# Reshaping a minibinder for a DUF3301 protein

The target is a DUF3301 domain-containing protein from Aeromonadales, possibly just one domain of it: MTELLGLLALALLGAGLWQLRRQSEFANRWLVHYCRRQQLQLLSVYRYRFCRRQGRWLAHFRFEFSHDGLQHNEGDLWLSGLRVVEVSVPVLREPPSPML

The starting binder has 84 residues: NEIVDGLKETHDLVEDEEHKEILQMFIDMADMIMSNFEEEMEQAAEEGSEESAEMVMMIMMFKKIIKTITKLLLEEAKEEKAHQ

The predicted pose of the binder on its target:
């Protein structure tokens, strides 16, 4: 019994770590492109937690970014496997008017 | 999910409380891992890329390994129960 439990622990850990690494790599790449398109500077990305929505497991990532190089803001990214379900960013401060 | 169901059945047969606690953790882990594998398999089927094919092969390998160990655990639990 104990030996088989040990083998199962190793197999589950191996599979889980493989999934986590692939998913974190995907999250990072996706956020780099997302921030580039939004003219934001991506500062960091990290896994925050797992949650369950509508019978699915979601990975909840948080990321830090900067709009103006001075303020740091945090956003949220939810993934299902290797697919983006939702991205959320706080409302950013508008620059002073007028601009041109 | 036959892996998660097999672990639940094993959990029901095992009387050692320490082993039951470990099996409950494995049920929770396996449920999450297998759910993610199913999502990744569906996404890979939609893409059909070479990179997706390699991912599918890895998923199938992990599933086979975990399934085999789960099956052996269940057989051992049944044998122990039968001798009580």

The binder's second and third helices lie along the target's first helix, covering a hydrophobic stripe of Leu4, Leu5, Leu8 and Leu12 that leads to Trp18 and Gln19. The second helix also reaches target strands and a loop bearing Arg52, Trp57, Leu82 and Arg83.

All structures and effects here come from computation, not experiment. Each design makes changes to the parent, the best binder so far, and is compared with it.

## Leucine 23 to phenylalanine, alanine 30 to leucine, phenylalanine 37 to tryptophan, leucine 73 to glutamate

This design's predicted affinity is far lower than the parent's. Binder Trp37 touches target Ala15 instead of Trp18 and Gln19, while Glu73 brings a charge to the leucine stripe, plausibly a costly move. Binder Phe23 and Leu30 add packing, but His19 loses its hold.

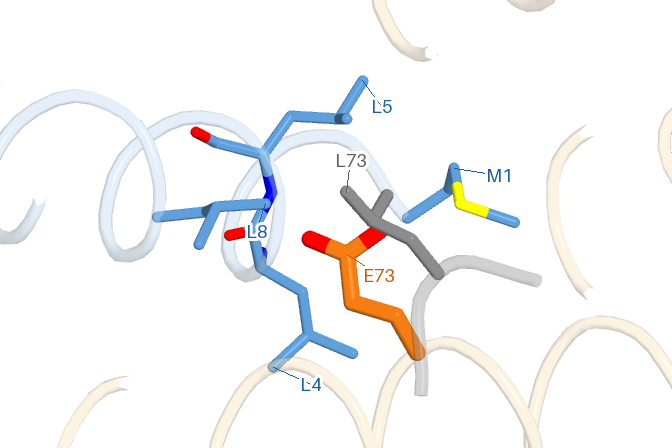
Leucine 73 to glutamate near target Met1, Leu4, Leu5 and Leu8, with the old side chain gray, the new one orange and target residues blue. Only one of the repeated predictions is pictured each time, with dashes for its possible hydrogen bonds; only those that persist from model to model count as bonds in the text.

## Phenylalanine 37 to serine, isoleucine 66 to tryptophan

After these changes, the binder is predicted to bind much more loosely. Its Ser37 hydrogen-bonds to target Gln19 but gives up the ring's packing on Trp18. Binder Trp66 extends to target Ala15 while Phe62 loses target Gly14, which may signal crowding.

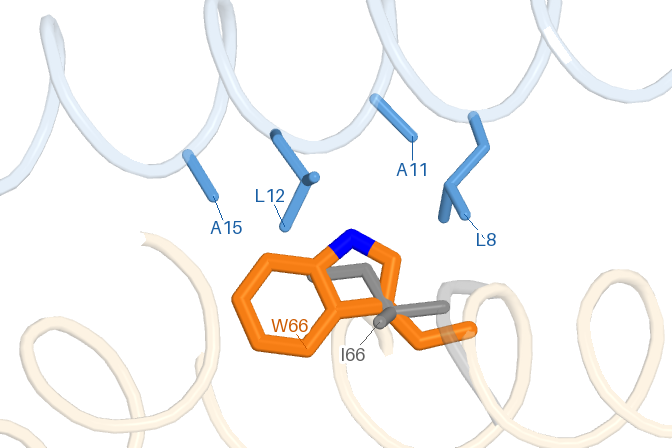
Isoleucine 66 to tryptophan beside target Ala11, Leu12 and Ala15.

## Alanine 30 to asparagine, phenylalanine 37 to methionine

Modelled engagement with the target remains steady, so the parent stays. Binder Asn30 only grazes target Leu12, as alanine did. Binder Met37 keeps target Gln19 but not Trp18, suggesting that a flexible hydrophobic chain can stand in for the ring.

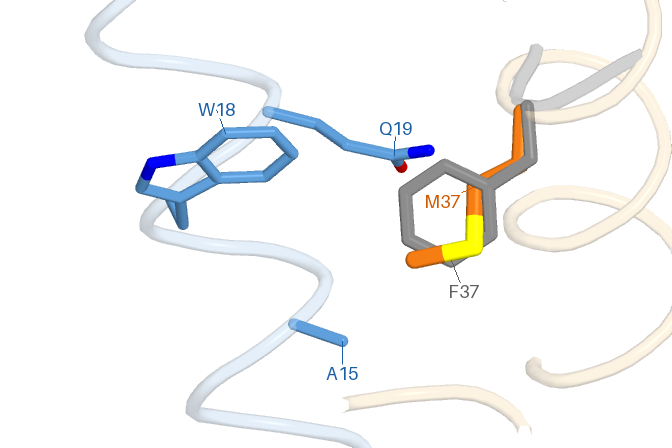
Phenylalanine 37 to methionine beside target Trp18 and Gln19.

## Leucine 7 to asparagine, methionine 29 to alanine, glutamine 43 to aspartate, phenylalanine 62 to methionine

Under these changes, predicted affinity drops sharply, and the model cannot place the binder reliably. In the parent, Met29 covers target Leu12, Gln43 bonds to the backbone of target Ser80 and Leu82, and Phe62 meets target Trp18. Disturbing all three may be too much.

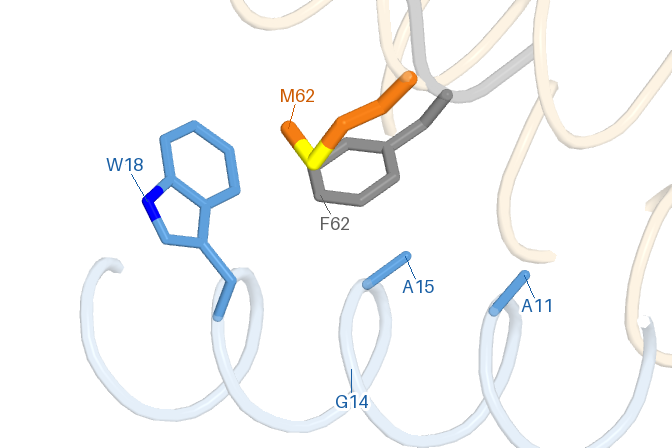
Phenylalanine 62 to methionine near target Gly14, Ala15 and Trp18.

## Phenylalanine 26 to leucine, serine 35 to glutamate, glutamate 40 to methionine, methionine 55 to leucine

Predicted affinity is higher, and this design becomes the parent. The binder's Leu26 and Leu55 preserve their predecessors' contacts, while two marginal positions find work: Glu35 forms a salt bridge with target Arg52, and Met40 packs against target Trp18 and Leu82. Both suit their partners chemically, though the credit cannot be divided.

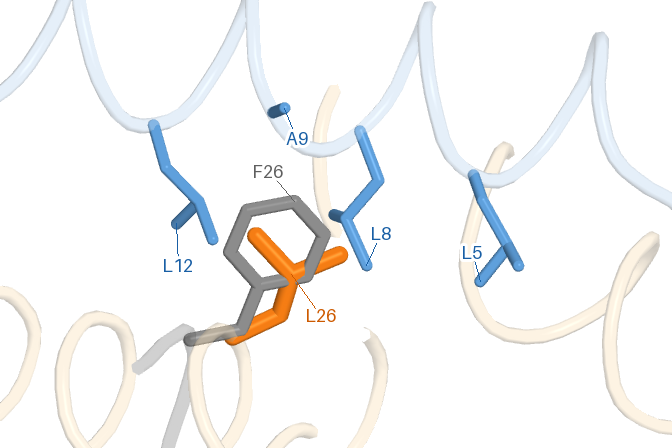
Phenylalanine 26 to leucine among target Leu5, Leu8, Ala9 and Leu12.

## Phenylalanine 37 to tyrosine, isoleucine 69 to leucine

The binder is now expected to bind more loosely. Its Tyr37 adds a hydrogen bond to the backbone of target Ala15, and its Leu69 still meets target Leu7 and Leu8. However, binder Ile33 loses its bond to target Gln19, and binder Glu39 its salt bridge to target Arg56. Small shifts may cost more than the new bond earns.

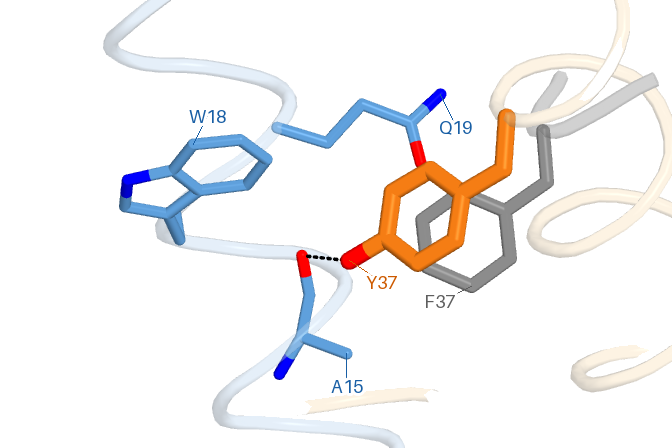
Phenylalanine 37 to tyrosine beside target Ala15, Trp18 and Gln19.

## Glutamate 35 to serine, glutamine 43 to valine

Engagement is predicted to hold steady, and neither change is kept. Binder Ser35 gives up the salt bridge to target Arg52. Binder Val43 still rests on target Leu82 and Arg83, without glutamine's hydrogen bonds. These polar links seem dispensable, perhaps because water competes for them.

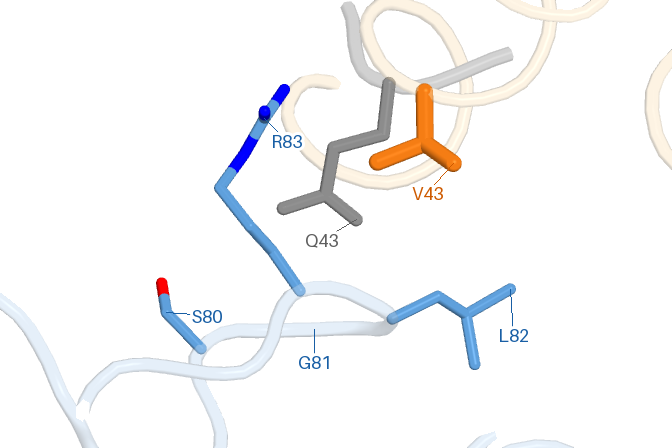
Glutamine 43 to valine near target Ser80, Leu82 and Arg83.

## Methionine 29 to lysine, phenylalanine 62 to valine

Modelled affinity moves downward. Binder Lys29 abandons target Leu12 and Leu13, poor partners for a charge. Binder Val62 only brushes target Ala15 and seems too short to reach Trp18.

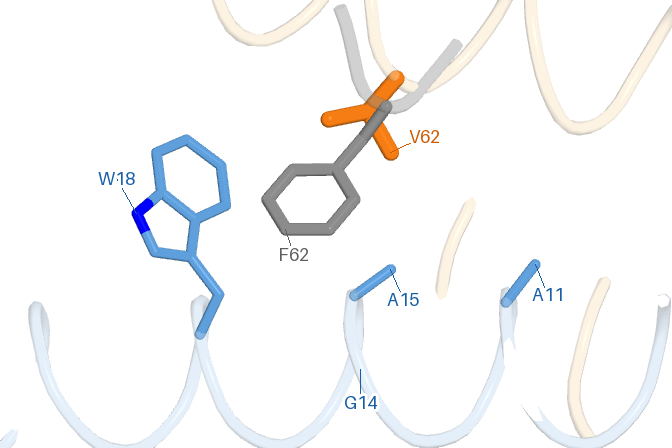
Phenylalanine 62 to valine near target Gly14, Ala15 and Trp18.

## Phenylalanine 37 to glutamate, methionine 40 to glutamine

Compared with the parent, this design has lower predicted affinity. Both new polar side chains leave target Trp18: binder Glu37 scarcely reaches target Gln19, and binder Gln40 retains only target Leu82. Binder Asn36 also lets go of Gln19. Lost hydrophobic cover is a reasonable explanation.

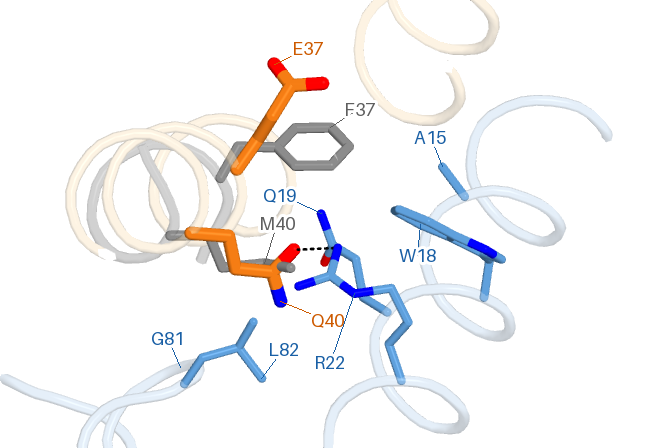
Methionine 40 to glutamine and phenylalanine 37 to glutamate around target Trp18, Gln19 and Leu82.

## Phenylalanine 62 to tryptophan, leucine 72 to alanine

With this pair, the binder is expected to bind as before, and the parent stays. Binder Trp62 meets the same target residues, Gly14, Ala15 and Trp18, so a larger ring apparently fits. Binder Ala72 still reaches target Leu4.

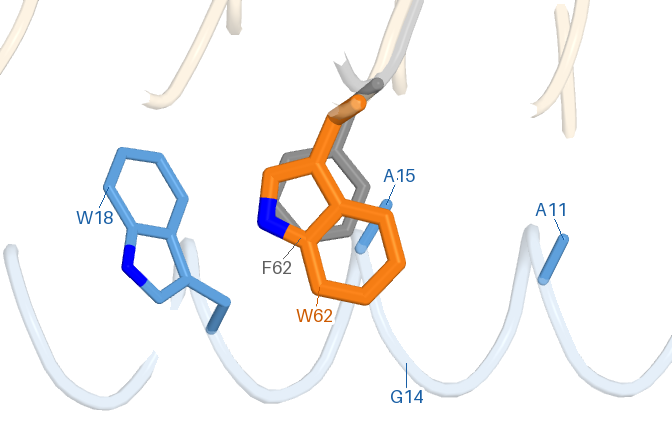
Phenylalanine 62 to tryptophan beside target Gly14, Ala15 and Trp18.

## Alanine 30 to phenylalanine, phenylalanine 37 to leucine, glutamate 51 to alanine, leucine 73 to arginine

Computed engagement fades badly, and no dependable bound arrangement emerges. Binder Arg73 would put a charge among target Leu4, Leu5 and Leu8, and binder Phe30 could crowd target Leu12. The binder also gives up its ring at 37 and the Glu51 salt bridges to target Arg22 and Arg29, so the cause is uncertain.

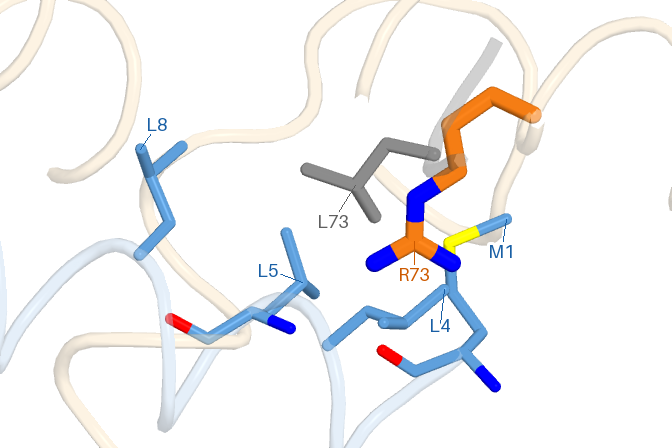
Leucine 73 to arginine, laid onto the parent's pose, near target Leu4, Leu5 and Leu8.

## Glutamate 35 to histidine, glutamine 43 to valine, phenylalanine 62 to methionine, leucine 73 to isoleucine

Predicted affinity hardly moves, leaving the parent in place. Binder Ile73 keeps target Leu4, Leu5 and Leu8, and binder Met62 holds target Ala15 and Trp18. Binder His35 and Val43 shed polar bonds, again at no evident cost. Methionine at 62 therefore seems unlikely, on its own, to explain the collapse of the earlier design that carried it.

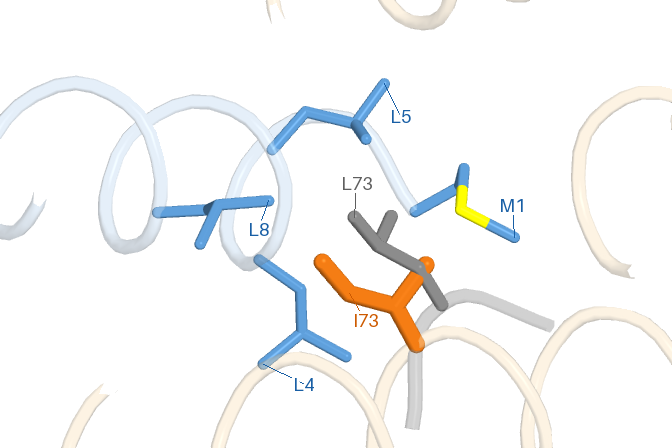
Leucine 73 to isoleucine beside target Leu4, Leu5 and Leu8.

## Glutamate 42 to lysine, glutamine 43 to valine

This design's predicted affinity is higher, making it the new parent. The changed residues' contacts do not explain why: binder Lys42 has no lasting partner, and Val43 touches only target Leu82. The gain may be indirect, since binder Glu35 now bonds to the backbone of target Trp57 and binder Met40 reaches target Gln19.

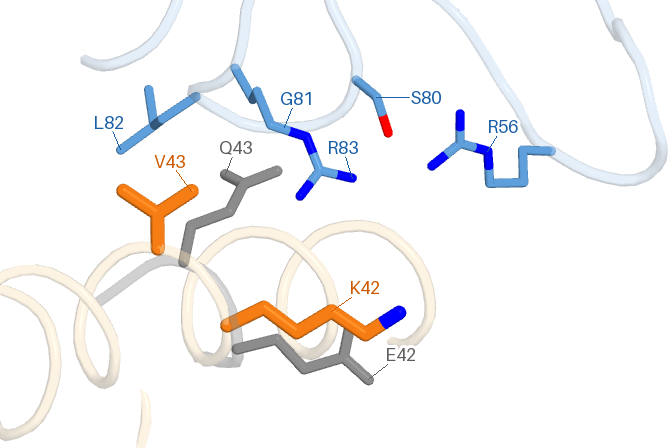
Glutamine 43 to valine and glutamate 42 to lysine near target Arg56, Leu82 and Arg83.

## Isoleucine 33 to proline, phenylalanine 62 to histidine

After these changes, the binder is predicted to bind tighter, and both carry forward. Binder Pro33 keeps the backbone bond to target Gln19 but leaves Leu12 and Gly16. Binder His62 holds target Ala15 and Trp18 but not Gly14. Proline can bend a helix, so the binder may settle differently: its Asp31 gains a bond to target Trp57 and its Met40 reaches target Gly81, though its Glu51 salt bridges disappear.

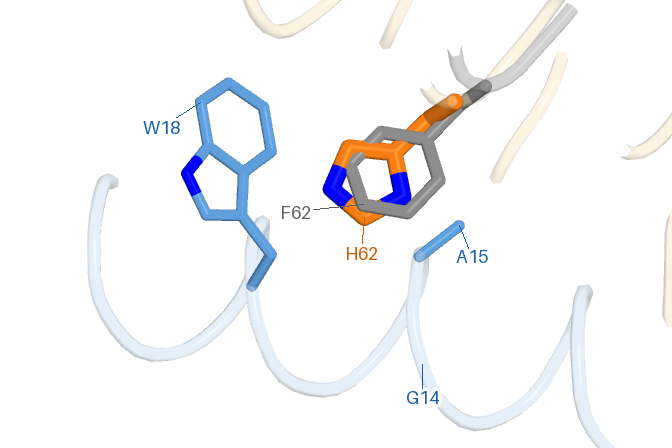
Phenylalanine 62 to histidine near target Gly14, Ala15 and Trp18.

## Methionine 29 to phenylalanine, methionine 32 to isoleucine

Engagement with the target is expected to fade. Binder Phe29 keeps target Leu12 but loses Leu13. Binder Ile32 still meets target Phe50 and Trp57, yet its neighbor Asp31 loses its bond to that tryptophan. Methionine may mold to these surfaces better than stiffer side chains do.

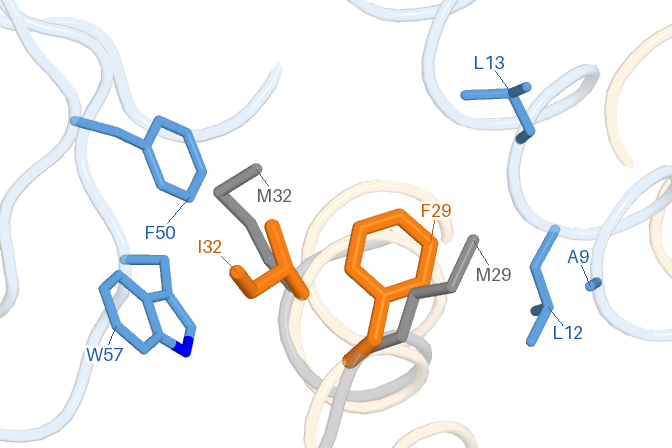
Methionine 32 to isoleucine and methionine 29 to phenylalanine near target Leu12, Leu13, Phe50 and Trp57.

## Asparagine 36 to glutamate, leucine 73 to phenylalanine

Predicted affinity falls steeply, with no convincing complex to inspect. The parent's Asn36 hydrogen-bonds to target Gln19, and its Leu73 nestles among target Leu4, Leu5 and Leu8. A longer, charged side chain could upset the first contact, and a rigid ring the second.

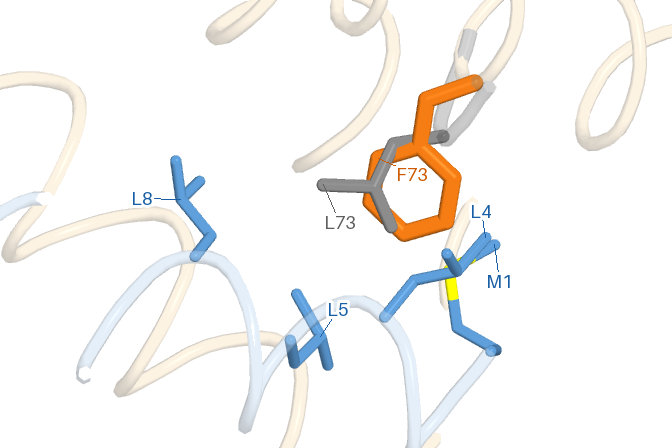
Leucine 73 to phenylalanine, laid onto the parent's pose, near target Leu4, Leu5 and Leu8.

## Leucine 26 to tyrosine, leucine 55 to glutamate

Modelled affinity is lower than the parent's despite new polar bonds. Binder Tyr26 bonds to the backbone of target Leu5, and binder Glu55 pairs with target Arg22. But Glu55 leaves target Leu82, and binder Met29 loses target Leu12 and Leu13. The lost packing probably outweighs the gains.

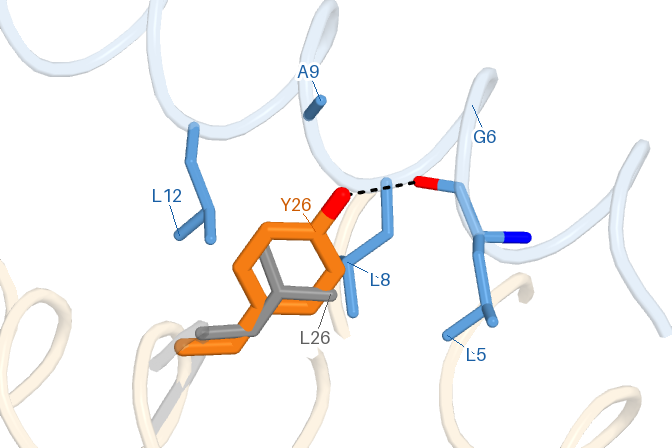
Leucine 26 to tyrosine among target Leu5, Leu8, Ala9 and Leu12.

## Isoleucine 66 to methionine, isoleucine 69 to tryptophan

With these changes, the binder is predicted to bind far more loosely. Its Met66 keeps target Ala11 and Leu12, and its Trp69 adds Ala11 to target Leu7 and Leu8. Meanwhile binder Leu26 loses target Leu5 and Leu8, and binder His62 loses target Trp18, as though added bulk were wedging the helices apart.

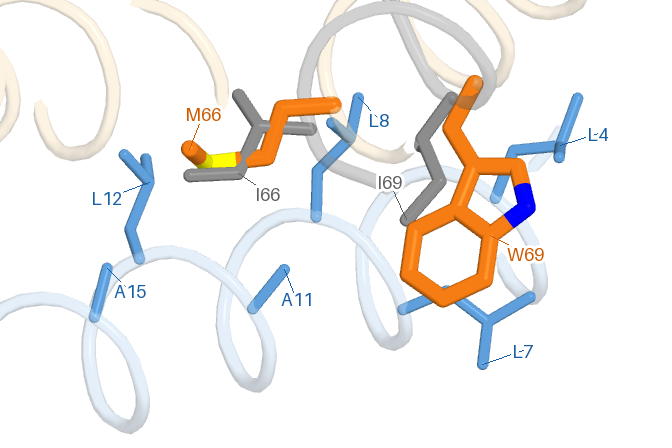
Isoleucine 69 to tryptophan and isoleucine 66 to methionine along target Leu7, Leu8, Ala11 and Leu12.

## Glutamate 76 to tyrosine, alanine 77 to serine

Computed engagement remains steady, so the parent stands. Binder Tyr76 lies against target Met1 without glutamate's bond to its backbone, and binder Ser77 only skims it. This edge of the site seems forgiving.

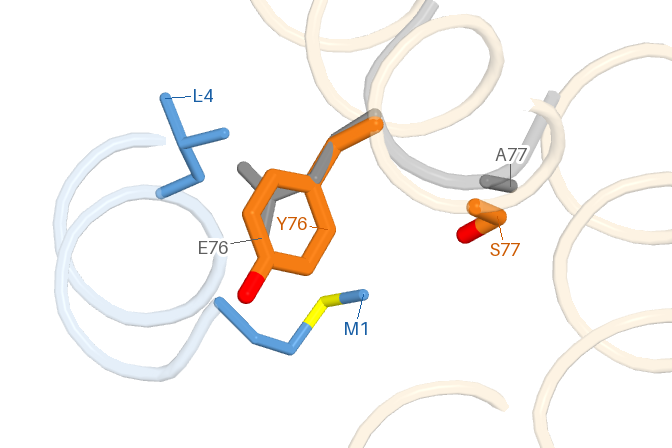
Glutamate 76 to tyrosine and alanine 77 to serine near target Met1 and Leu4.

## What the predictions favor

The best design overall is the one that introduces Pro33 and His62, and it also inherits Leu26, Glu35, Met40, Lys42, Val43 and Leu55. It is predicted to bind far better than the starting binder, with a confidently modelled interface.

Its sequence is: NEIVDGLKETHDLVEDEEHKEILQMLIDMADMPMENFEEMMKVAAEEGSEESAELVMMIMMHKKIIKTITKLLLEEAKEEKAHQ

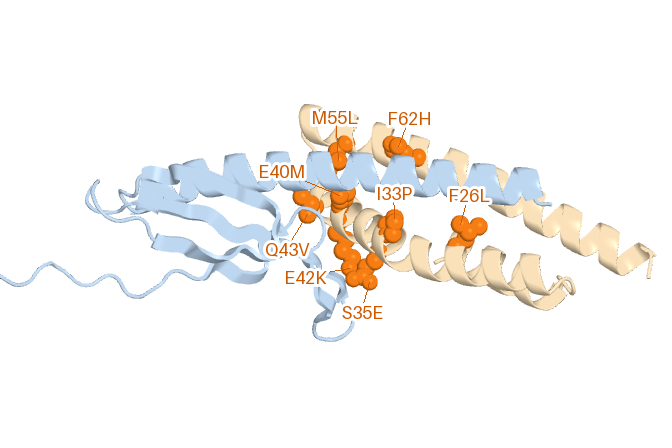
The whole final complex, with the target pale blue, the binder pale orange and side chains that differ from the start as orange spheres.

Because the changes come in groups, preferences at single positions are inferences. Along the target's leucine stripe, the predictions favor moderately sized hydrophobic side chains on the binder: leucine at 26, methionine at 29, isoleucine at 66 and 69, and leucine or isoleucine at 73. Designs with charges at 29 or 73, or new rings at any of these positions, fare worse.

Around target Trp18 and Gln19, they favor a binder with phenylalanine or methionine at 37, methionine at 40, leucine at 55 and asparagine at 36. Position 62 appears to need reach, accepting histidine, phenylalanine, tryptophan or methionine, while the design with valine fares worse. Binder Pro33 accompanies a gain, though it is never tried alone.

Toward the target's strands, the best binder sets Met32 against Phe50 and Trp57, and offers Glu35 and Glu39 to nearby arginines. Polar bonds from binder positions 35, 43 and 76 look negotiable. Above all, the predictions favor keeping the hydrophobic packing intact, without crowding it or trading it for an extra hydrogen bond or salt bridge.